The target was the CinA C-terminal domain-containing protein from a Flavobacteriales bacterium: MHLLHNLLLKHSSTLAVAESFTSGLLSSKISSVSGSSSYFKGGLVVYQNSIKSDVLSVPMSIIMEKTEVSYEVAKEMAVNTLNKFNSDYSISTTGYAGPNGGNKNCPIGTFFIAVACRRESVSKKFFFKGNRSEITNYAVEQAILFLFNYIKNKK

The starting design was a 69-residue minibinder: MSIRDRLREFLLEKYGEDGVEMFNLYLASLEEAGLESMSMEEQIRQFMENYLDDLSEEEIEAIVAKLAQ

Folding the sequences together gives this model.
């Protein structure tokens, strides 16, 4: 987290997050760094599909067609969070941490991270075989690293 | 030489120091997640799959097999 913290400070850029299965752990990791209030605008835990629709305006049609654990829903979560918080960057997380859930195409351990800025968004599929806690902790760290790499390589 | 050291040599040759730096950041991220006890082969496979966008799944498995020898 310290590398992303320093990069956001250097660029005078702000950040907001939307979390599903990571349940506030991403927000907690970001806010754990002293001085993060200068760039961290906040976040939302949109755990149920209806909350993704009602609070973040993720179209229910996309959730029904692609499921909530998909490139498309992760991208919508990130874009709509960016706009709602008026941040320079956003991160979204959605996935199956288990022990229940998953399907043939997206087994337990499958998750998607999206990042957005004003001009574009990218969504990426990840997989990690582990228990619920391990999958969740891996996802938090990959979300931070994914945004760091995105900002670093954007230039 | 460890499989991770062999991967660093591969990354340096193909992607330069930026590739090596990215791998070292990835390994640090696993430590932060409490996952540094994962097998070295799993660590390098996950890194290549998630962070080397120019490689196919088949190419990744071939590289992992070669580095594990």
């Amino acid at each position: 987290m310290h590398l992303l913290h320093n990069l956001l400070l250097k660029h005078s850029s702000t950040l907001a997050v939307a979390e599903s299965f990571t349940s506030g752990l991403l927000s907690s990791k970001i806010s754990s760094v002293s001085g993060s209030s200068s760039y961290f605008k906040g976040g939302l835990v949109v755990y149920q599909n209806s909350i993704k629709s009602d609070v973040l305006s993720v179209p229910m049609s996309i959730i029904m067609e692609k499921t909530e654990v998909s490139y498309e829903v992760a991208k919508e979560m990130a874009v709509n969070t960016l706009n709602k918080f008026n941040s320079d960057y956003s991160i979204s997380t959605t996935g199956y941490a288990g022990p229940n859930g998953g399907n043939k195409n997206c087994p337990i351990g499958t998750f998607f991270i999206a990042v957005a800025c004003r001009r574009e968004s990218v969504s990426k599929k990840f997989f990690f075989k582990g228990n619920r806690s391990e999958i969740t902790n891996y996802a938090v760290e990959q979300a931070i690293l994914f945004l760091f790499n995105y900002i670093k390589n954007k230039k | 030489m460890s499989i991770r050291d062999r991967l660093r040599e591969f990354l340096l040759e193909k992607y330069g120091e930026d590739g090596v730096e990215m791998f070292n950041l990835y390994l640090a991220s696993l430590e932060e997640a409490g996952l540094e006890s994962m097998s070295m082969e799993e660590q390098i496979r996950q890194f290549m799959e998630n962070y080397l966008d120019d490689l196919s799944e088949e190419e990744i498995e071939a590289i992992v097999a070669k580095l594990a020898q």

The site comprised a helical surface of the target, running from Glu134 to Lys152, the neighbouring strand from Lys124 to Phe128, and nearby Leu3 and Lys29. The binder met it with its second and third helices and adjoining loops. All structures and outcomes described here were computed, and no affinity was measured. At each step, mutations were made in the working design, the best binder sequence up to that point, and judged against it.

## Step 1: S29N

The S29N mutation gave a much poorer predicted binder. Ser29, in the binder's second helix, had formed a hydrogen bond with target Gln142. Asparagine can also form hydrogen bonds, but the complex could no longer be modelled reliably, perhaps because the larger side chain did not fit.

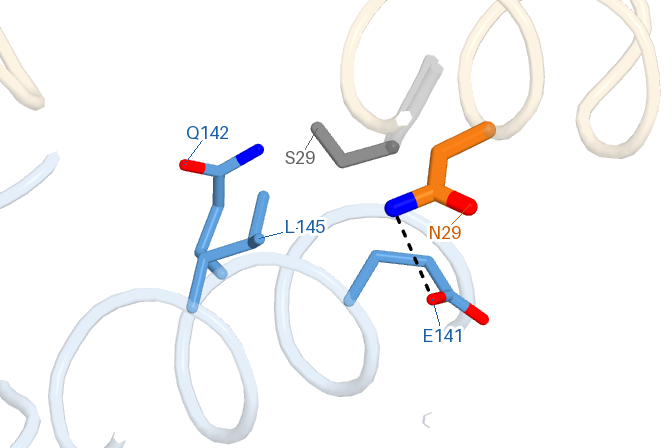
S29N near target Glu141, Gln142 and Leu145, with the old side chain in gray, the new one in orange and target residues in blue. Throughout, dashed lines are the polar contacts of just the one model drawn; the text counts only contacts that most of the models share.

## Step 2: S29Y

With S29Y, predicted affinity fell sharply. Tyrosine kept a hydroxyl group but placed it beyond a bulky ring, and no dependable binding mode emerged. Both substitutions suggested that the space beside target Gln142 suited a short side chain, and Ser29 was retained.

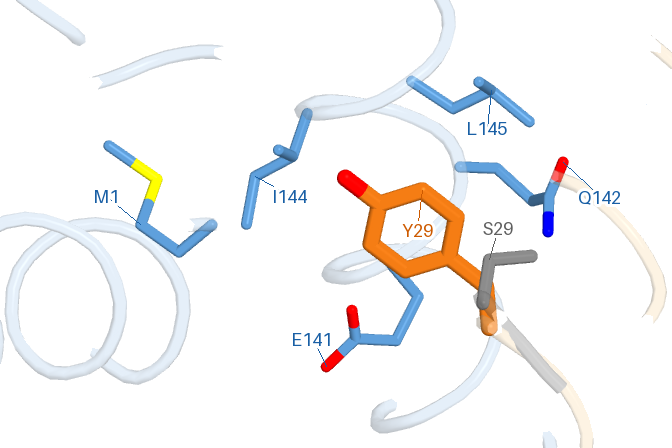
S29Y with target Glu141, Gln142, Ile144 and Leu145.

## Step 3: L35F, E49Q and Y51F

Together, L35F, E49Q and Y51F were predicted to impair binding. In the binder's loop, Phe35 kept leucine's contacts with target Phe128, Glu134 and Tyr138 and added Asn137. In the third helix, Gln49 only grazed target Lys124, while Phe51 still lay against Leu145 but lacked the hydroxyl that had bonded to Gln142. Binder Ser29 also lost its bond to Gln142, and Glu32 and Ala33 lost some packing. The weakened polar contacts offered a plausible explanation, although no single mutation could be blamed.

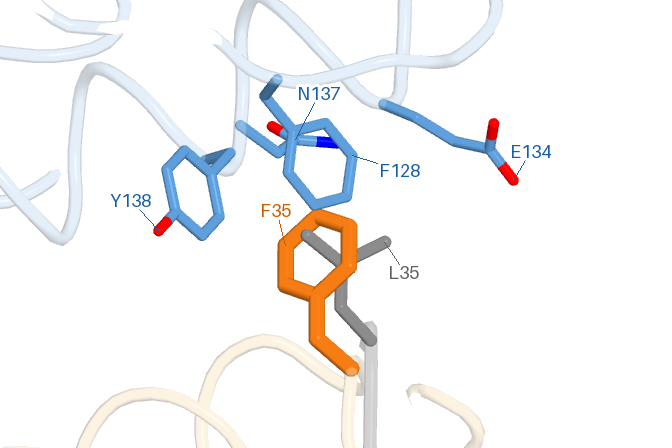
L35F with target Phe128, Glu134, Asn137 and Tyr138.

## Step 4: Y51L

Y51L alone produced a far poorer predicted binder. Binder Tyr51 had combined a hydrogen bond to target Gln142 with packing against Leu145. Leucine offered hydrophobic surface but neither the ring nor the hydroxyl, which may explain why the binder's placement became uncertain.

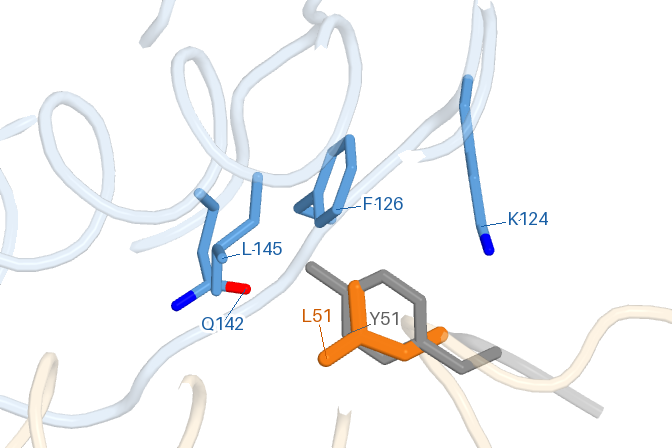
Y51L with target Lys124, Phe126, Gln142 and Leu145.

## Step 5: E21L

Predicted affinity was essentially unchanged by E21L. Glu21, in the binder's second helix, had formed a salt bridge with target Lys152, which leucine merely brushed. Elsewhere, binder Asn50 gained a hydrogen bond to the backbone of target Phe127, and Tyr51 gained packing against Phe126. Either the bridge contributed little or these gains offset its loss. The mutation was not kept.

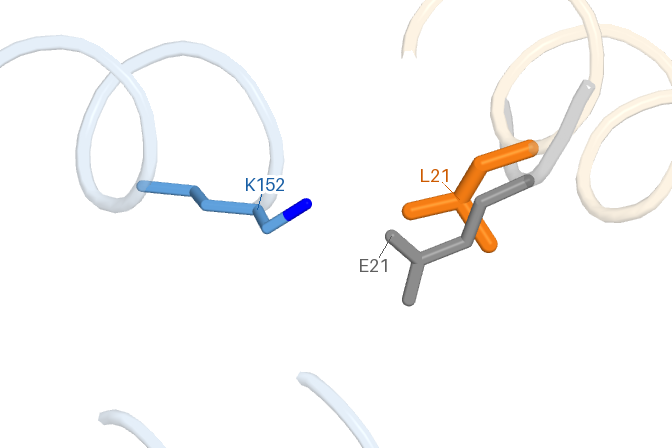
E21L beside target Lys152.

## Step 6: Y51R

Y51R was predicted to impair binding severely, and it left no credible model of the complex. Arginine is long and can donate hydrogen bonds, but its flexible, charged side chain was apparently no substitute for an aromatic ring beside target Leu145 and Gln142.

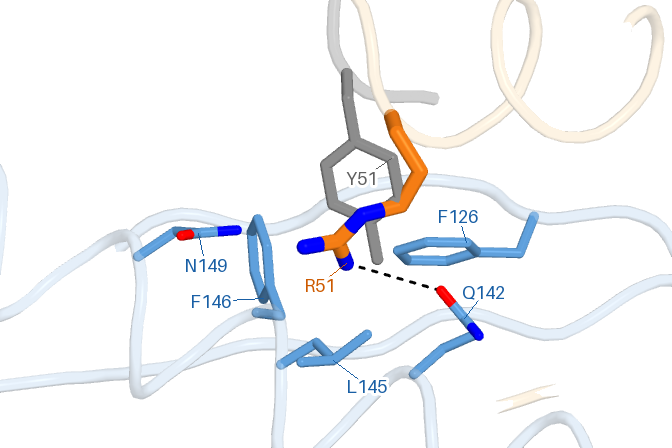
Y51R with target Phe126, Gln142, Leu145, Phe146 and Asn149.

## Step 7: L30A

Predicted affinity fell steeply with L30A. Leu30, in the binder's second helix, had rested against target Tyr138, and without it the binder could not be placed with confidence. Shortening it to a methyl group probably removed hydrophobic cover from that ring, and may also have loosened the binder's own packing.

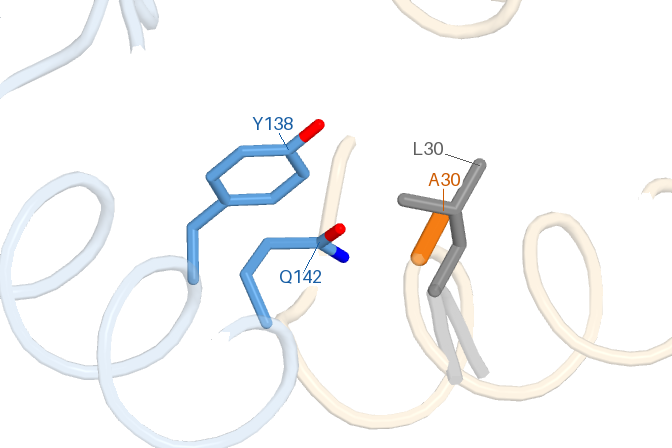
L30A with target Tyr138 and Gln142.

## Step 8: E21Q

E21Q was neither a better nor a poorer predicted binder. The neutral amide gave up the salt bridge and made only glancing contact with target Lys152, while binder Gln46 gained packing against Phe128. As with leucine, the charge seemed dispensable, and the working design stayed as it was.

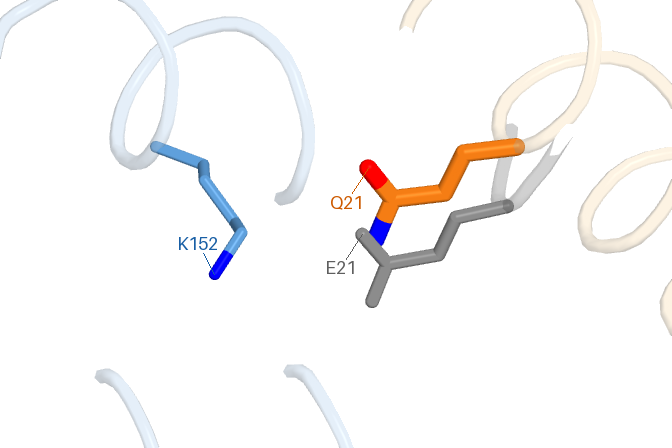
E21Q beside target Lys152.

## Step 9: Y26E, S29Y and L35F

Combining Y26E, S29Y and L35F gave a much poorer predicted binder, with no reliable binding mode. Tyr26, in the binder's second helix, had lightly touched target Tyr138, Gln142 and Leu145. Since S29Y had been similarly damaging alone, the result revealed little about the new charge at position 26 or the ring at position 35.

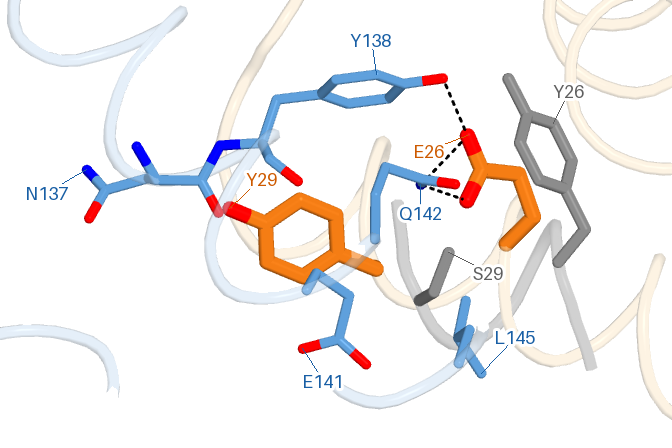
S29Y and Y26E with target Asn137, Tyr138, Glu141, Gln142 and Leu145.

## Step 10: E21D

E21D was predicted to improve binding and entered the working design. The shorter aspartate lost the bridge to target Lys152 and made no persistent contact of its own. Binder Gln46 gained packing on Phe128 and Asn50 a bond to the Phe127 backbone, while Tyr51 lost its packing on Leu145. A closer fit to the target strand may have helped, but each gain had appeared separately in an earlier neutral variant, so the contacts did not fully explain the result.

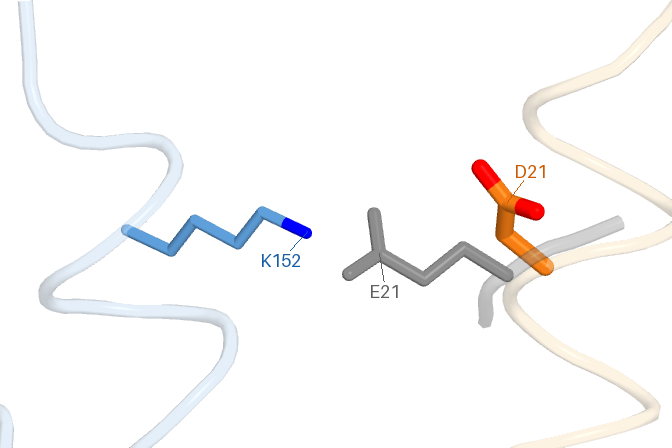
E21D beside target Lys152.

## Step 11: E49M

Predicted affinity rose again with E49M, which was carried forward. Glu49, in the binder's third helix, had made no lasting contact with the target, whereas methionine lightly touched Phe127. A flexible, nonpolar side chain plausibly suited this aromatic neighbour better than a carboxylate did, although the contact was marginal.

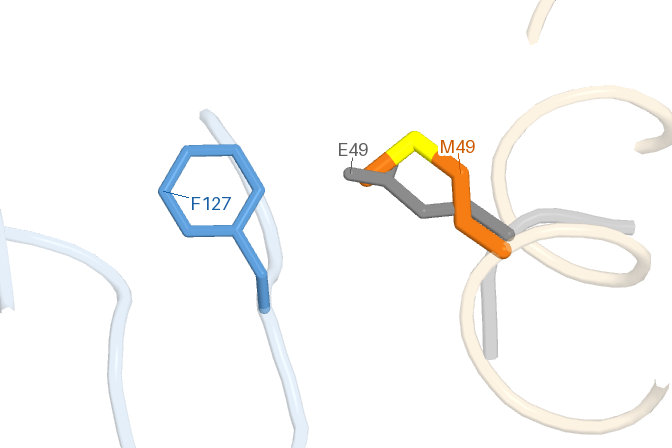
E49M beside target Phe127.

## Step 12: A33T

A33T yielded a poorer predicted binder. Ala33, in the binder's second helix, had fitted against target Asn137 and Glu141, but threonine kept only the latter contact. Binder Gln46 lost its packing on Phe128 and Asn50 its bond to the Phe127 backbone, while contacts around Leu145 were rearranged. The larger, branched side chain may have nudged the binder away from the strand.

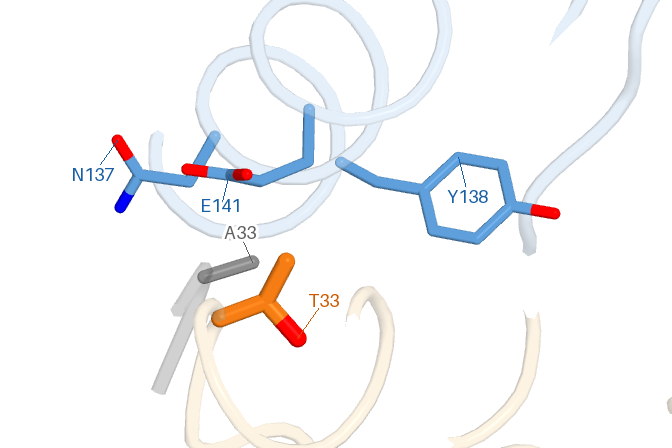
A33T with target Asn137, Tyr138 and Glu141.

## Step 13: M22L, A33Y and Q46L

The set M22L, A33Y and Q46L was predicted to impair binding greatly. Binder Met22 had packed against target Leu145 and Asn149, Ala33 against Asn137 and Glu141, and Gln46 against Phe128. No trustworthy complex remained. Crowding at position 33 was a possible cause, but this step could not separate it from the other changes.

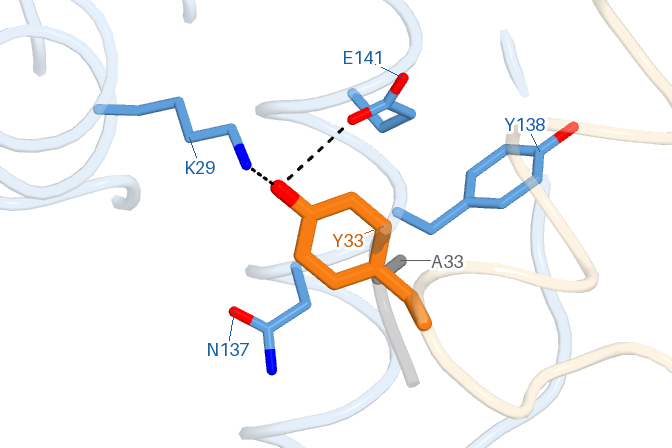
A33Y with target Lys29, Asn137, Tyr138 and Glu141.

## Step 14: L35N

Predicted affinity fell with L35N. Leucine in the binder's loop had spanned target Phe128, Glu134 and Tyr138, whereas asparagine reached only Phe128. As with A33T, binder Gln46 and Asn50 lost contacts with the strand, and Tyr26 and Tyr51 gained packing on Leu145. A polar amide was probably a poor match for this largely aromatic patch.

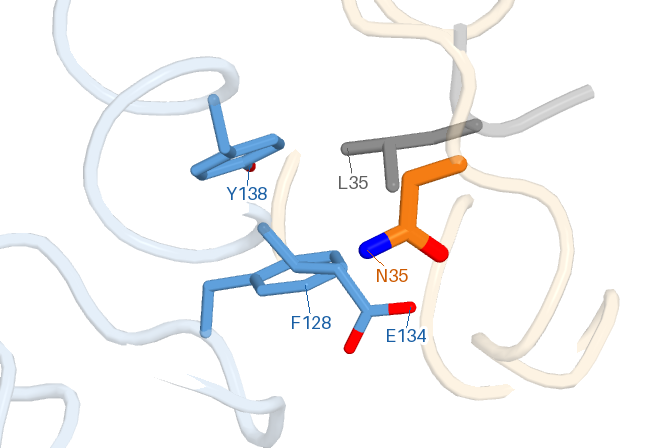
L35N with target Phe128, Glu134 and Tyr138.

## Step 15: A33E, N50S and D53M

A33E, N50S and D53M together made a far poorer predicted binder, whose position could not be established. Binder Asn50 had packed on target Phe126 and bonded to Tyr138, the Phe127 backbone and, through its own backbone, Lys124. Serine was probably too short to maintain this network. Met53 could not replace aspartate's salt bridge to Lys124, and Glu33 brought a like charge toward target Glu141. Any of these changes could have contributed.

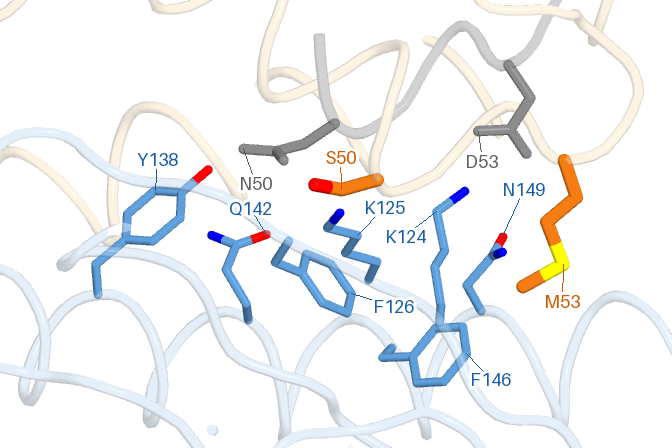
N50S and D53M with target Lys124, Phe126, Tyr138 and Gln142.

## Step 16: L25Q, L30F and L35F

Predicted affinity fell heavily when L25Q, L30F and L35F were combined, and the modelled complex was unreliable. Leu25, in the binder's second helix, had lain against target Leu145 and Phe148, a nonpolar surface unlikely to favour glutamine. The new rings may also have crowded target Tyr138, which Leu30 and Leu35 had both contacted. The individual effects remained unresolved.

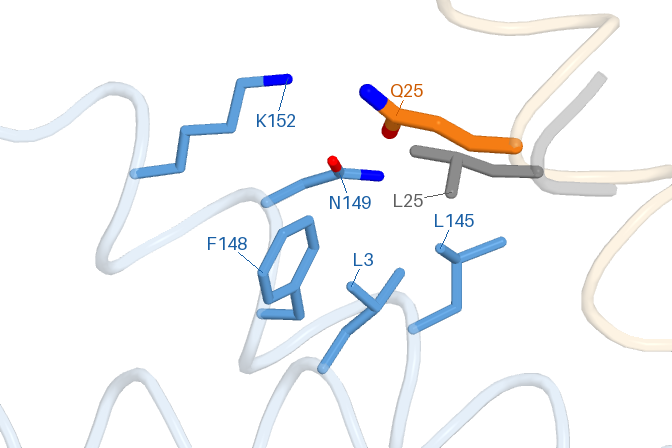
L25Q with target Leu3, Leu145, Phe148, Asn149 and Lys152.

## Step 17: S2R, D21E and Y26H

S2R, D21E and Y26H gave a much better predicted binder, which became the working design. Near the binder's N-terminus, Arg2 made no stable target contact, like the serine before it. Restoring Glu21 recovered the bridge to target Lys152. Tyr26 had by then bonded to target Tyr138 and packed against it and Gln142, and His26 kept only the Tyr138 interactions. Binder Gln46 gained packing on Tyr138 and a bond to the Phe127 backbone. The smaller ring may have allowed a closer fit, but the gain could be assigned only to the combination.

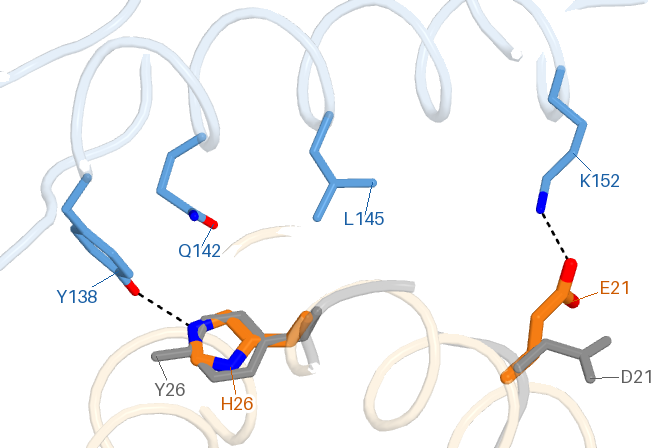
Y26H and D21E with target Tyr138, Gln142, Leu145 and Lys152.

## Step 18: A33Y

On its own, A33Y was predicted to impair binding strongly. Tyrosine retained the contacts with target Asn137 and Glu141 and reached Lys29 as well. However, binder Glu32 lost its packing on Glu141, and Gln46 lost its recent gains at Phe127 and Tyr138. As with threonine, added bulk appeared to disturb the fit elsewhere.

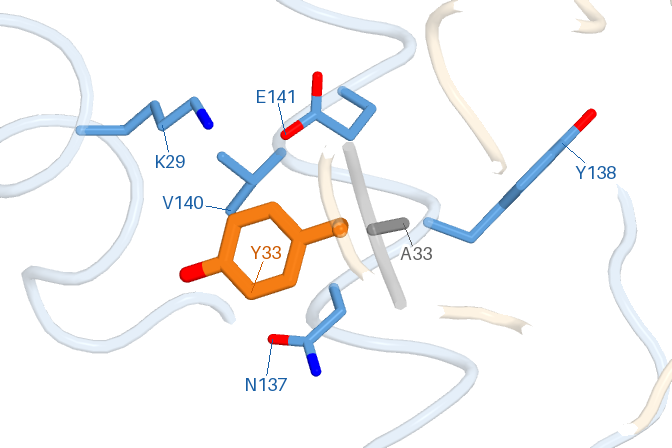
A33Y with target Lys29, Asn137, Tyr138, Val140 and Glu141.

## Step 19: E32N

E32N left predicted affinity about level and was not adopted. Glu32, in the binder's second helix, had bridged to target Lys29 while lying close to the like-charged Glu141. Asparagine kept the packing on Glu141 but removed both the attraction and the repulsion, which may have cancelled out.

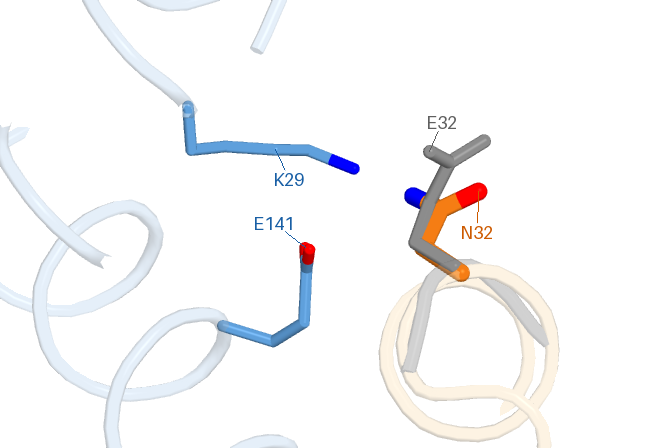
E32N with target Lys29 and Glu141.

## The resulting design and its interface

The best design overall came from step 17: MRIRDRLREFLLEKYGEDGVEMFNLHLASLEEAGLESMSMEEQIRQFMMNYLDDLSEEEIEAIVAKLAQ

It differed from the start by S2R, Y26H and E49M, and was a far better predicted binder with a confidently modelled interface.

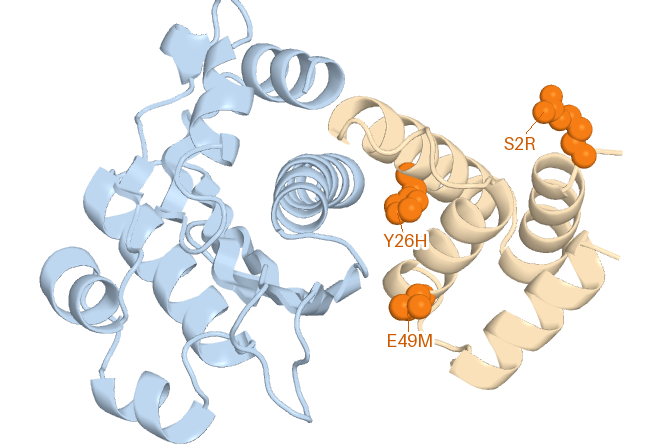
The whole final complex, with the target in pale blue, the binder in pale orange and side chains that differ from the start as orange spheres.

The predictions favoured an interface centred on target Tyr138, Gln142 and the strand from Lys124 to Phe128. Around Tyr138, they favoured leucine at binder positions 30 and 35, and the best design added the hydrogen-bonding ring of His26. Gln142 was best served by a small serine at position 29 and a tyrosine at position 51. Along the strand, nonpolar Met49 was preferred to glutamate. Gln46 and Asn50 supplied hydrogen bonds there and Asp53 a salt bridge, while Met22 and Leu25 covered target Leu145, although none of these was tested alone.

The salt bridges from binder positions 21 and 32 could each be given up without a predicted penalty. The changes to avoid, according to the predictions, were added bulk at Ser29 or Ala33, a truncated Leu30, a polar replacement for Leu35, and loss of the aromatic ring at Tyr51.